# A nanobody against a mycobacterial M52 peptidase

The target is the peptidase M52 hydrogen uptake protein of Mycolicibacterium smegmatis, possibly just one domain of it.

Target sequence: MTVLVIGIGNEARRDDGVGIAAVHEIAQRRLPGVEAMVTSGDPGELLDAWAGVPTVIAVDAAVSPSATPGTVRRWTPADLPRDLGGVSSHALGLAGAYRLGEALGQSPGRLIVLTVDVVDVGYGFGMTDAVAGAVPDVVAVILREAGLHEAVRDV

The site centres on a strand that runs from Val34 to Thr39, beside a helix bearing Ile20, His24, Ala27 and Gln28. Around them lie Glu45, on another helix, and loops carrying Gly9 to Glu11 and Arg30.

The binder is a 124-residue nanobody, numbered sequentially rather than by an antibody scheme, and all three of its CDR loops meet this site.

Starting nanobody: EVQLVESGGGLVQPGGSLRLSCAASGRTSNVLSMGWYRQAPGKGRELVAGINTVTGDTGYADSVKGRFTISRDNAKNTLYLQMNSLRPEDTAVYYCAFGRRVGPGLDPSDFYYWGQGTLVTVSS

Predicted starting complex, target first:
Amino acid sequence: MTVLVIGIGNEARRDDGVGIAAVHEIAQRRLPGVEAMVTSGDPGELLDAWAGVPTVIAVDAAVSPSATPGTVRRWTPADLPRDLGGVSSHALGLAGAYRLGEALGQSPGRLIVLTVDVVDVGYGFGMTDAVAGAVPDVVAVILREAGLHEAVRDV
Amino acid sequence: EVQLVESGGGLVQPGGSLRLSCAASGRTSNVLSMGWYRQAPGKGRELVAGINTVTGDTGYADSVKGRFTISRDNAKNTLYLQMNSLRPEDTAVYYCAFGRRVGPGLDPSDFYYWGQGTLVTVSS
């Protein structure tokens, strides 16, 4: 296994399911060397899963007062803000998990974080149209970061 | 947290059939793989059958191909193992397992939740 894709969130919380939706799309592609995982974002689970993995791509929702719903953002550990402009506890937990992993020698070879701006994280299944429409864009970024190219589609 | 309870084990004659059930409770939205393992007396635990919950792909140990069928009922959160043409060497404790991780193949890379096991005895 050379790439691990981690979807962070909860499908029962509307747009907070976007990372999980992206993982489902990736898993359906049966990509050699790629594994997919879902989690609620527990730091211990993240450290155990990503330690020693060459490339980890984490996908998470970003909830903030200034969100532009459906916007896909890409972060590395160097540019991952401590609070992501007041965003959800998932993003804070991910940054903290990464720093803890460095301290404990449980680091991936590289970590890429993809966030999708979301607004509705209330109870319920199903994402808003803007966030659901972003899932293909998230998948495209995942494939690019994994060194894989999507097959050219016929018109 | 997911809790798994197996049922359907028992004593059966060679050539007979059993259907094992695994009822899941709790949050299963993060389950990407499901499977059945068995452990015979004095032996290690071995994978019998698995299913990728995203693709529906299934896989079987060579020793059970053509005789056992894994299936699931998504509405009931239940995993099944239909065991036909049972042999004495199928005698074991059978465990269901659910995992949060899946690779491109049929064998899940990591199982996280386990049931308590149900005993299957195949003898005259």
């Amino acid at each position: 296994m050379t790439v691990l894709v981690i979807g962070i969130g909860n499908e029962a919380r509307r747009d907070d399911g976007v990372g999980i939706a992206a993982v489902h799309e990736i898993a359906q592609r049966r990509l050699p060397g790629v594994e997919a995982m879902v989690t609620s974002g527990d730091p211990g689970e993240l450290l155990d899963a990503w330690a020693g993995v060459p490339t980890v791509i984490a996908v998470d929702a970003a909830v903030s007062p200034s969100a532009t719903p459906g916007t896909v953002r890409r972060w590395t550990p160097a540019d991952l803000p401590r609070d992501l402009g007041g965003v959800s506890s998932h993003a804070l937990g991910l940054a903290g998990a990464y720093r803890l992993g460095e301290a404990l020698g449980q680091s991936p070879g590289r970590l890429i974080v993809l966030t999708v701006d979301v607004v509705d994280v209330g109870y319920g299944f199903g994402m808003t149209d803007a966030v659901a429409g972003a899932v293909p864009d998230v998948v495209a970024v995942i494939l690019r970061e994994a060194g894989l190219h999507e097959a050219v589609r016929d018109v | 947290e997911v809790q798994l309870v197996e049922s359907g084990g028992g004593l059966v004659q060679p050539g007979g059939s059993l259907r094992l059930s695994c009822a899941a409770s709790g949050r299963t939205s993060n389950v990407l793989s499901m499977g059945w393992y068995r452990q015979a007396p004095g032996k290690g635990r071995e994978l019998v059958a698995g299913i990728n919950t995203v693709t529906g792909d299934t896989g079987y140990a060579d020793s059970v191909k053509g005789r056992f069928t894994i299936s699931r009922d998504n509405a009931k959160n239940t995993l099944y193992l239909q065991m036909n043409s049972l042999r004495p060497e199928d005698t074991a404790v059978y465990y269901c397992a659910f995992g949060r991780r899946v690779g491109p193949g049929l064998d899940p890379s990591d199982f996280y939740y386990w049931g308590q096991g149900t005993l299957v005895t195949v003898s005259s």

Every structure and outcome here is a computer prediction, not a measurement. Mutations are always in the nanobody, and each variant is compared with the parent, the best design so far.

## 1. D57T

Asp57 in CDR2 forms a salt bridge with the target's Arg30. Threonine here is predicted to weaken binding sharply. The complex cannot be modelled reliably, plausibly because a neutral hydroxyl cannot replace the charge pairing.

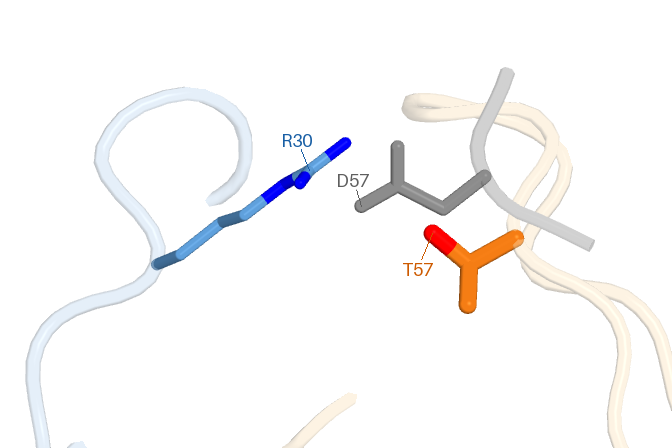
D57T beside target Arg30, with the old side chain gray, the new one orange and target residues blue. The close-ups each come from a single predicted structure, whose polar contacts are dashed; the text goes by what most predictions agree on, which may be fewer bonds.

## 2. R27S/R100L

Arg27 in CDR1 only grazes target Asn10, while Arg100 in CDR3 makes a backbone hydrogen bond with target Val38 and a salt bridge with Glu45. Predicted binding becomes much weaker. No trustworthy pose emerges. The mutation at 100 disturbs more contacts, but the two effects cannot be separated.

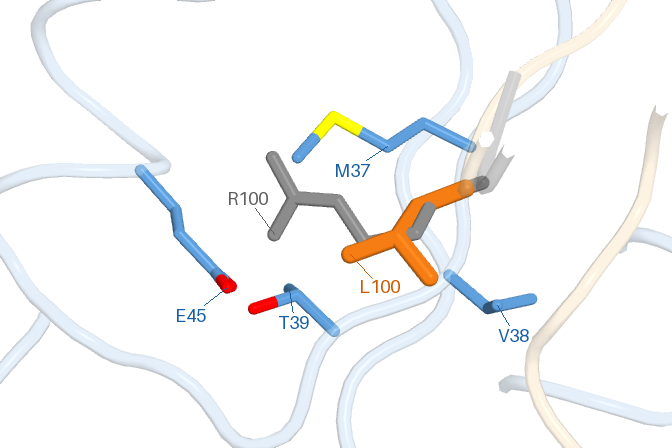
R100L with target Met37, Val38, Thr39 and Glu45.

## 3. R27Y/V54M

Arg27, at the rim near target Asn10, changes together with CDR2's Val54, which rests against the target helix at His24, Ala27 and Gln28. The pair is predicted to weaken binding greatly. With the nanobody's placement uncertain, contacts cannot tell us which mutation is responsible.

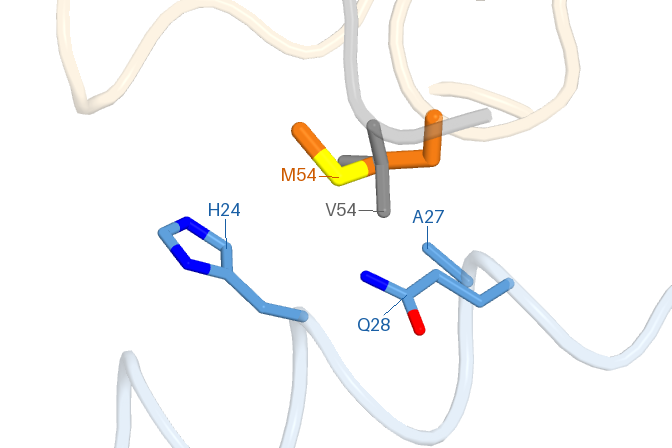
V54M with target His24, Ala27 and Gln28.

## 4. V54I/R101I

Val54 again changes on the target helix, now alongside CDR3's Arg101, which lies against target Leu4 and Met37 and pairs with Glu35. A large loss of binding is predicted, and no dependable complex forms. Isoleucine cannot keep the salt bridge, a possible cause, though V54I may contribute.

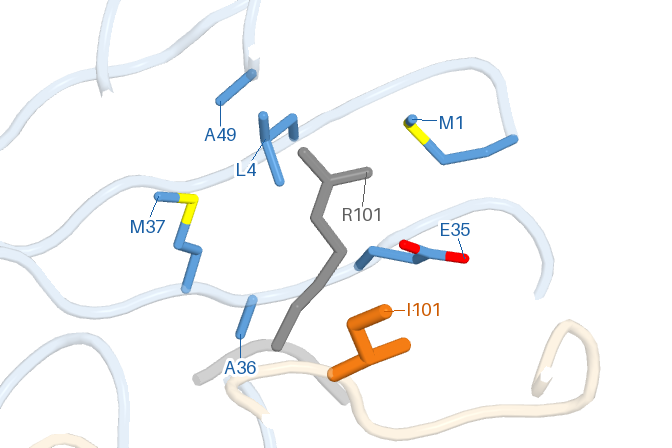
R101I, laid onto the parent's pose, with target Met1, Leu4, Glu35, Ala36, Met37 and Ala49.

## 5. R100D

Arg100, the partner of target Val38 and Glu45, now changes alone. Reversing its charge is predicted to weaken binding severely. The pose is unresolved, but aspartate would bring negative charge near Glu45, so repulsion is a reasonable inference.

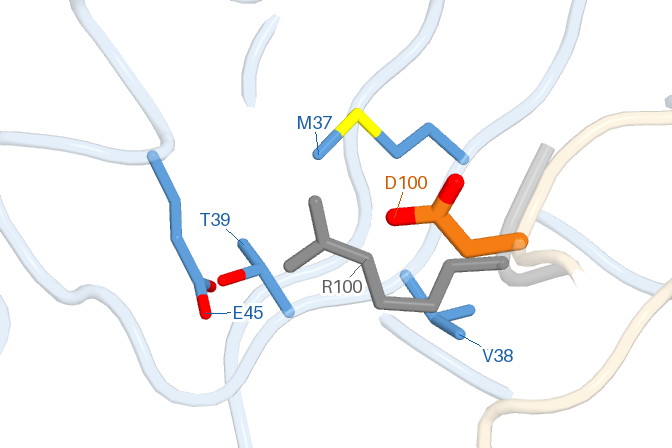
R100D, laid onto the parent's pose, with target Met37, Val38, Thr39 and Glu45.

## 6. V54L/D110F

Val54 touches target His24, Ala27 and Gln28, whereas Asp110 in CDR3 has no consistent contact. Together these mutations are predicted to strengthen binding, and the variant becomes the parent.

Leu54 contacts only His24, and Phe110 settles against target Glu35. The nanobody's Thr55 also reaches Gln28, and its Arg100 adds a hydrogen bond to the Val38 backbone. Replacing an acid near Glu35 with a ring that can cover the glutamate's carbon chain may help, although neither mutation is isolated.

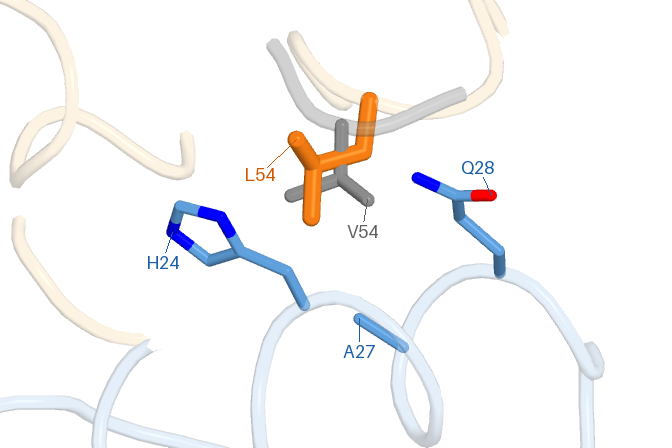
V54L with target His24, Ala27 and Gln28.

## 7. G103F

Gly103 in CDR3 brushes target Val34 and Glu35. With phenylalanine, predicted binding falls steeply and no credible pose remains. The ring may lack room, or the loop may need a backbone shape that glycine adopts most easily.

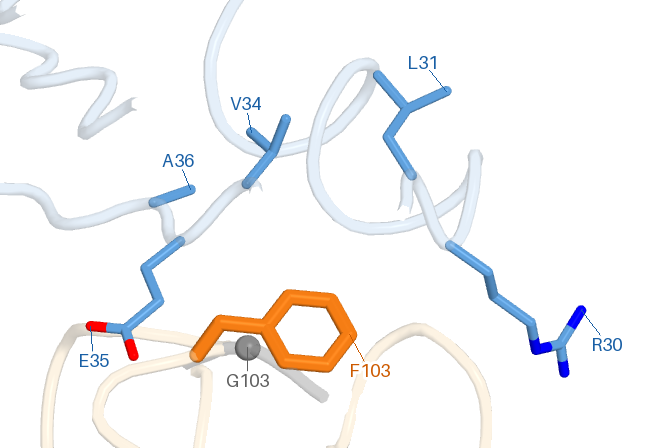
G103F, laid onto the parent's pose, with target Arg30, Leu31, Val34, Glu35 and Ala36.

## 8. S29G/L32G

In CDR1, Ser29 hydrogen-bonds to target Glu11 and Leu32 leans on Met37 and Val38. The two glycines are predicted to weaken binding.

Neither holds a target contact. The nanobody's Val102 gains packing on target Ala36, but its Arg100 loses both hydrogen bonds to Val38 and its Thr55 leaves Arg30. Lost hydrophobic cover and a floppier loop could both loosen the neighbouring contacts.

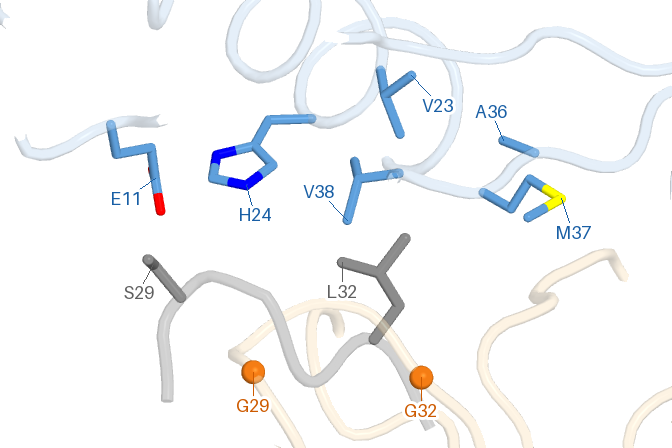
L32G and S29G with target Glu11, Val23, His24, Ala36, Met37 and Val38.

## 9. S29N

Ser29, with its hydrogen bond to target Glu11, changes by itself. Predicted binding is essentially unchanged, and the parent stays. Asn29 merely skims Glu11, so that bond seems dispensable. This suggests, without proving, that L32G mattered more in variant 8.

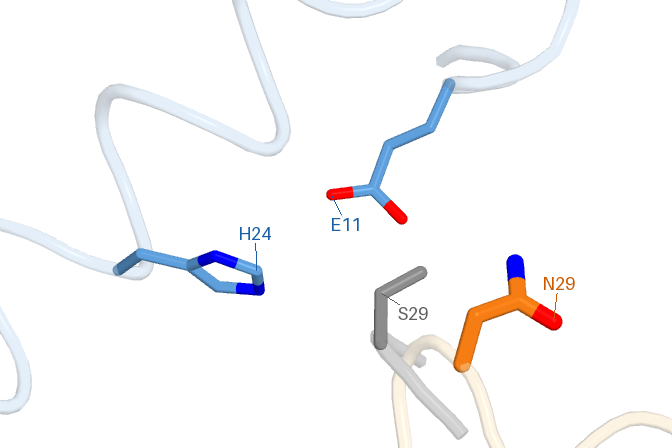
S29N with target Glu11 and His24.

## 10. N52I

Asn52 in CDR2 makes only glancing contact with target Ala27. Isoleucine is predicted to weaken binding. It has no lasting target contact, and so small a difference at the interface does not explain the loss.

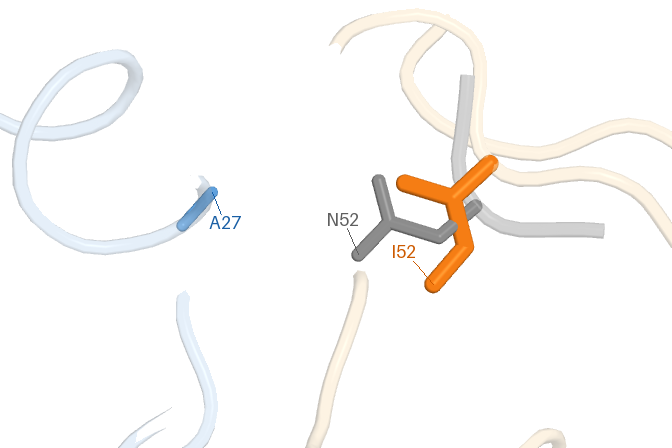
N52I with target Ala27.

## 11. V102P

Val102 in CDR3 shares a backbone hydrogen bond with target Ala36. The prediction for proline is far weaker binding, with no reliable arrangement of the chains. Proline lacks an amide hydrogen and restricts the backbone, and either property could break the pairing with the strand.

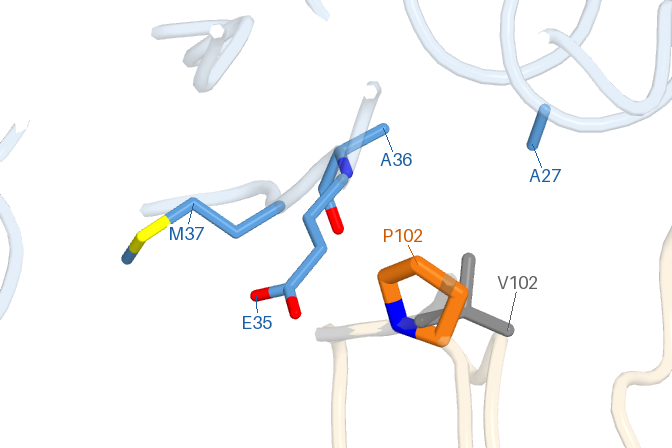
V102P, laid onto the parent's pose, with target Ala27, Glu35, Ala36 and Met37.

## 12. R100P

In the parent, Arg100 packs against target Val38, hydrogen-bonds to its backbone and forms the salt bridge with Glu45. Proline is predicted to strengthen binding, giving a new parent.

Pro100 keeps the packing and the backbone-to-backbone bond, necessarily through its carbonyl. The salt bridge is gone, but the nanobody's Tyr112 now covers Glu45 and its Val102 packs against Ala36. The ring probably holds CDR3 in a shape suited to the strand. Losing the salt bridge is therefore not enough to explain variants 2 and 5.

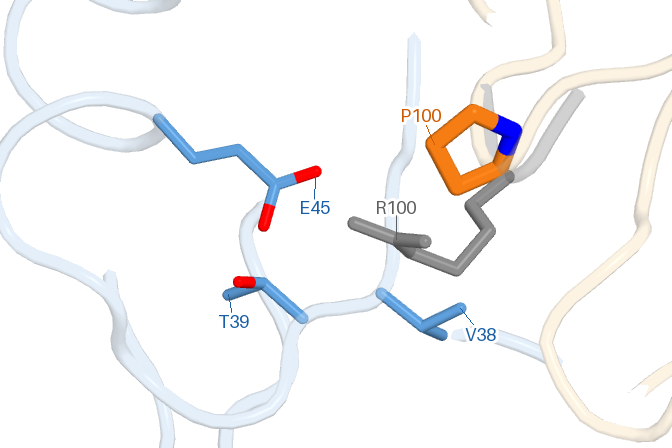
R100P with target Val38, Thr39 and Glu45.

## 13. G103N/S109R

Both CDR3 residues touch the target lightly, Gly103 at Val34 and Glu35, and Ser109 at Glu35. This combination is predicted to weaken binding drastically, leaving the pose undefined. A second loss on replacing Gly103 fits a need for glycine, though Arg109 may share the blame.

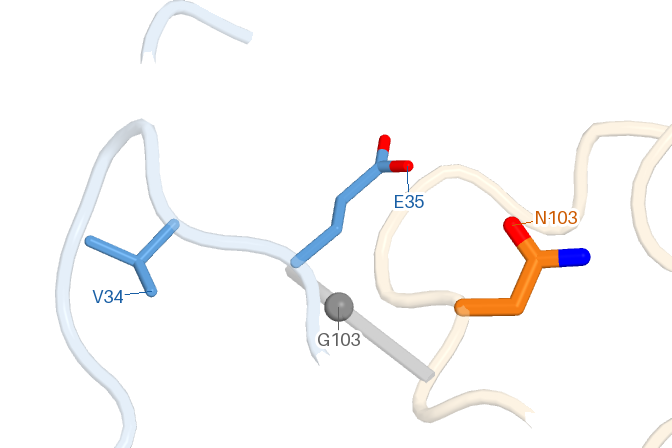
G103N, laid onto the parent's pose, with target Val34 and Glu35.

## 14. P100A/D107P

Pro100 bonds to and packs against target Val38, while CDR3's Asp107 sits close to the like-charged Glu35. Binding is predicted to be much weaker, and the nanobody has no well-defined placement. Any relief of repulsion may be outweighed by reshaping the loop, with one proline removed and another introduced.

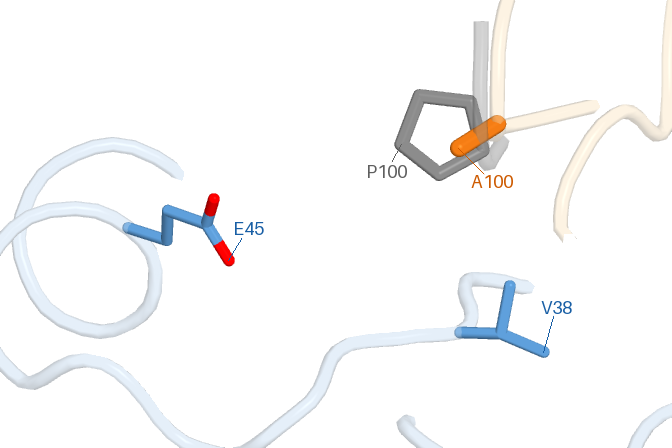
P100A with target Val38 and Glu45.

## 15. L32F

Leu32 rests on target Val38 in this parent. Enlarging it to phenylalanine is predicted to weaken binding heavily. No convincing complex results, perhaps because the space between the target's strand and helix cannot take a rigid ring.

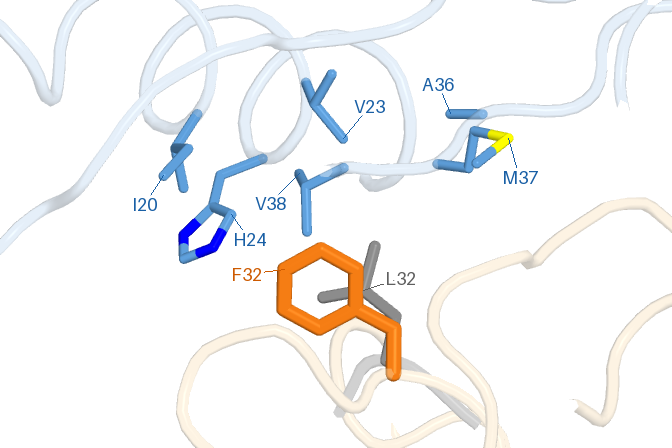
L32F with target Ile20, Val23, His24, Ala36, Met37 and Val38.

## 16. F110L

Phe110 lies against target Glu35. Leucine brings a large drop in predicted binding.

Leu110 still touches Glu35, and the nanobody gains contacts with target Ala27 and Arg30. However, its Pro100 loses the backbone bond to Val38, its Asn30 leaves Val38, and its Arg101 leaves Met37. The aromatic ring thus seems to keep the nanobody seated on the strand.

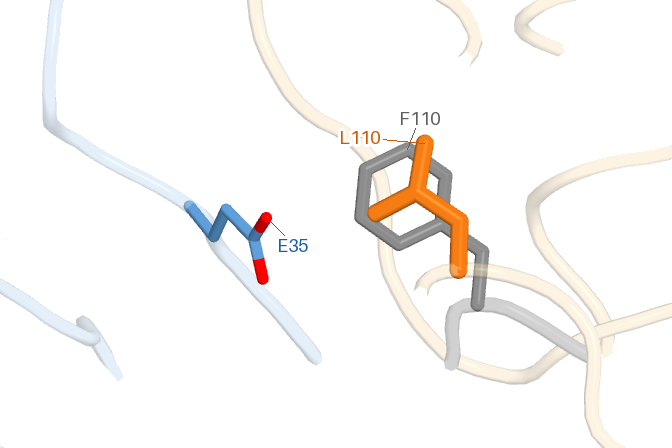
F110L with target Glu35.

## 17. S29N/T55Y

Ser29 now only grazes target Glu11, and Thr55 in CDR2 packs against target Gln28 and Arg30. These mutations are predicted to weaken binding greatly.

Tyr55 keeps that packing and adds a hydrogen bond to the Gln28 backbone, while Asn29 loses touch with the target and the nanobody's Tyr112 leaves Glu45. S29N was neutral in an earlier parent, so the tyrosine is the likelier cause, although the contacts hardly account for so large a loss.

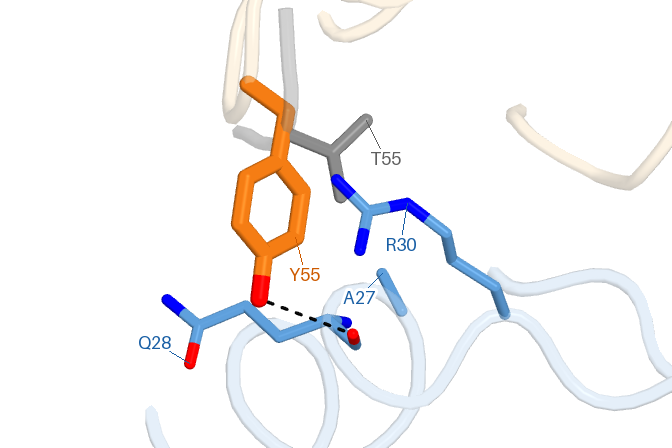
T55Y with target Ala27, Gln28 and Arg30.

## 18. N30Y

The nanobody's Asn30, in CDR1, packs against target Val38. Tyrosine is predicted to strengthen binding, and this variant replaces the parent.

Tyr30 contacts target Ile20, Val38, Thr39 and Ser40 and hydrogen-bonds to the Gly9 backbone. The nanobody's Leu54 also gains a hydrogen bond to Gln28 involving the backbone. Tyrosine likely suits this spot because its ring covers nonpolar surface while its hydroxyl can reach a polar partner.

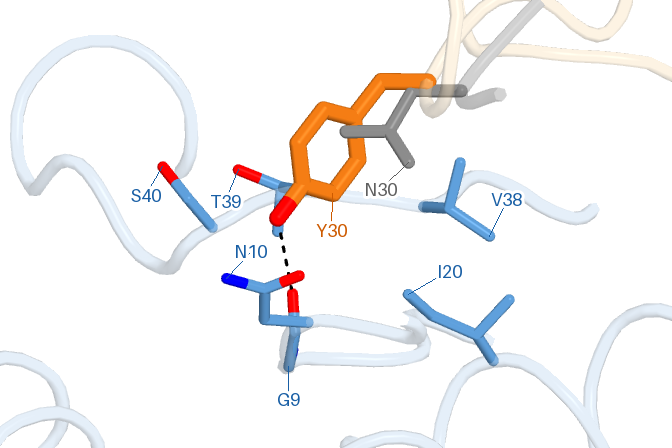
N30Y with target Gly9, Asn10, Ile20, Val38, Thr39 and Ser40.

## The resulting design

The best design carries N30Y/V54L/R100P/D110F. Its interface is modelled with confidence, and it is predicted to bind far more strongly than the starting nanobody.

Best sequence: EVQLVESGGGLVQPGGSLRLSCAASGRTSYVLSMGWYRQAPGKGRELVAGINTLTGDTGYADSVKGRFTISRDNAKNTLYLQMNSLRPEDTAVYYCAFGPRVGPGLDPSFFYYWGQGTLVTVSS

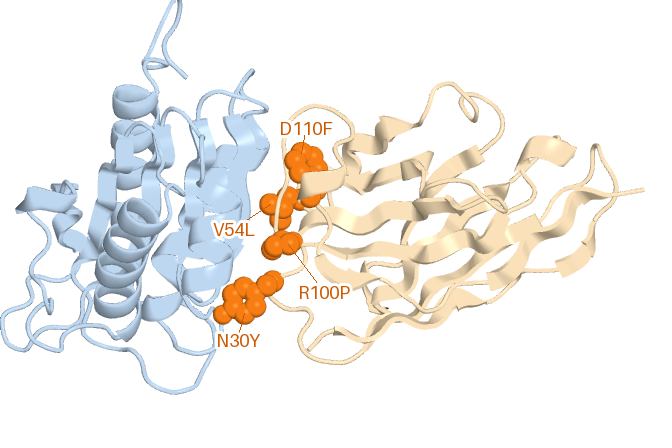
The final complex, with the target pale blue, the nanobody pale orange and side chains that differ from the start as orange spheres.

## What this target wants from a binder

The predictions favor a CDR3 that pairs with the target strand, through backbone bonds from Pro100 to target Val38 and from Val102 to target Ala36. In the same loop they favor arginine at 101 and phenylalanine at 110, both meeting target Glu35, and glycine at 103.

In CDR1, they favor tyrosine at 30, spanning target Ile20 and Val38, and a medium-sized aliphatic residue, leucine, at 32. In CDR2, aspartate at 57 pairs with target Arg30, and leucine at 54 suits the helix, though it arrived only together with Phe110.

They disfavor aspartate at 100, proline at 102, phenylalanine at 32 or 103, isoleucine at 52, leucine at 110, threonine at 57 and probably tyrosine at 55. Above all, the predictions favor preserving the backbone pairing with the strand, since new contacts elsewhere do not make up for it in either variant seen to lose the bond to Val38.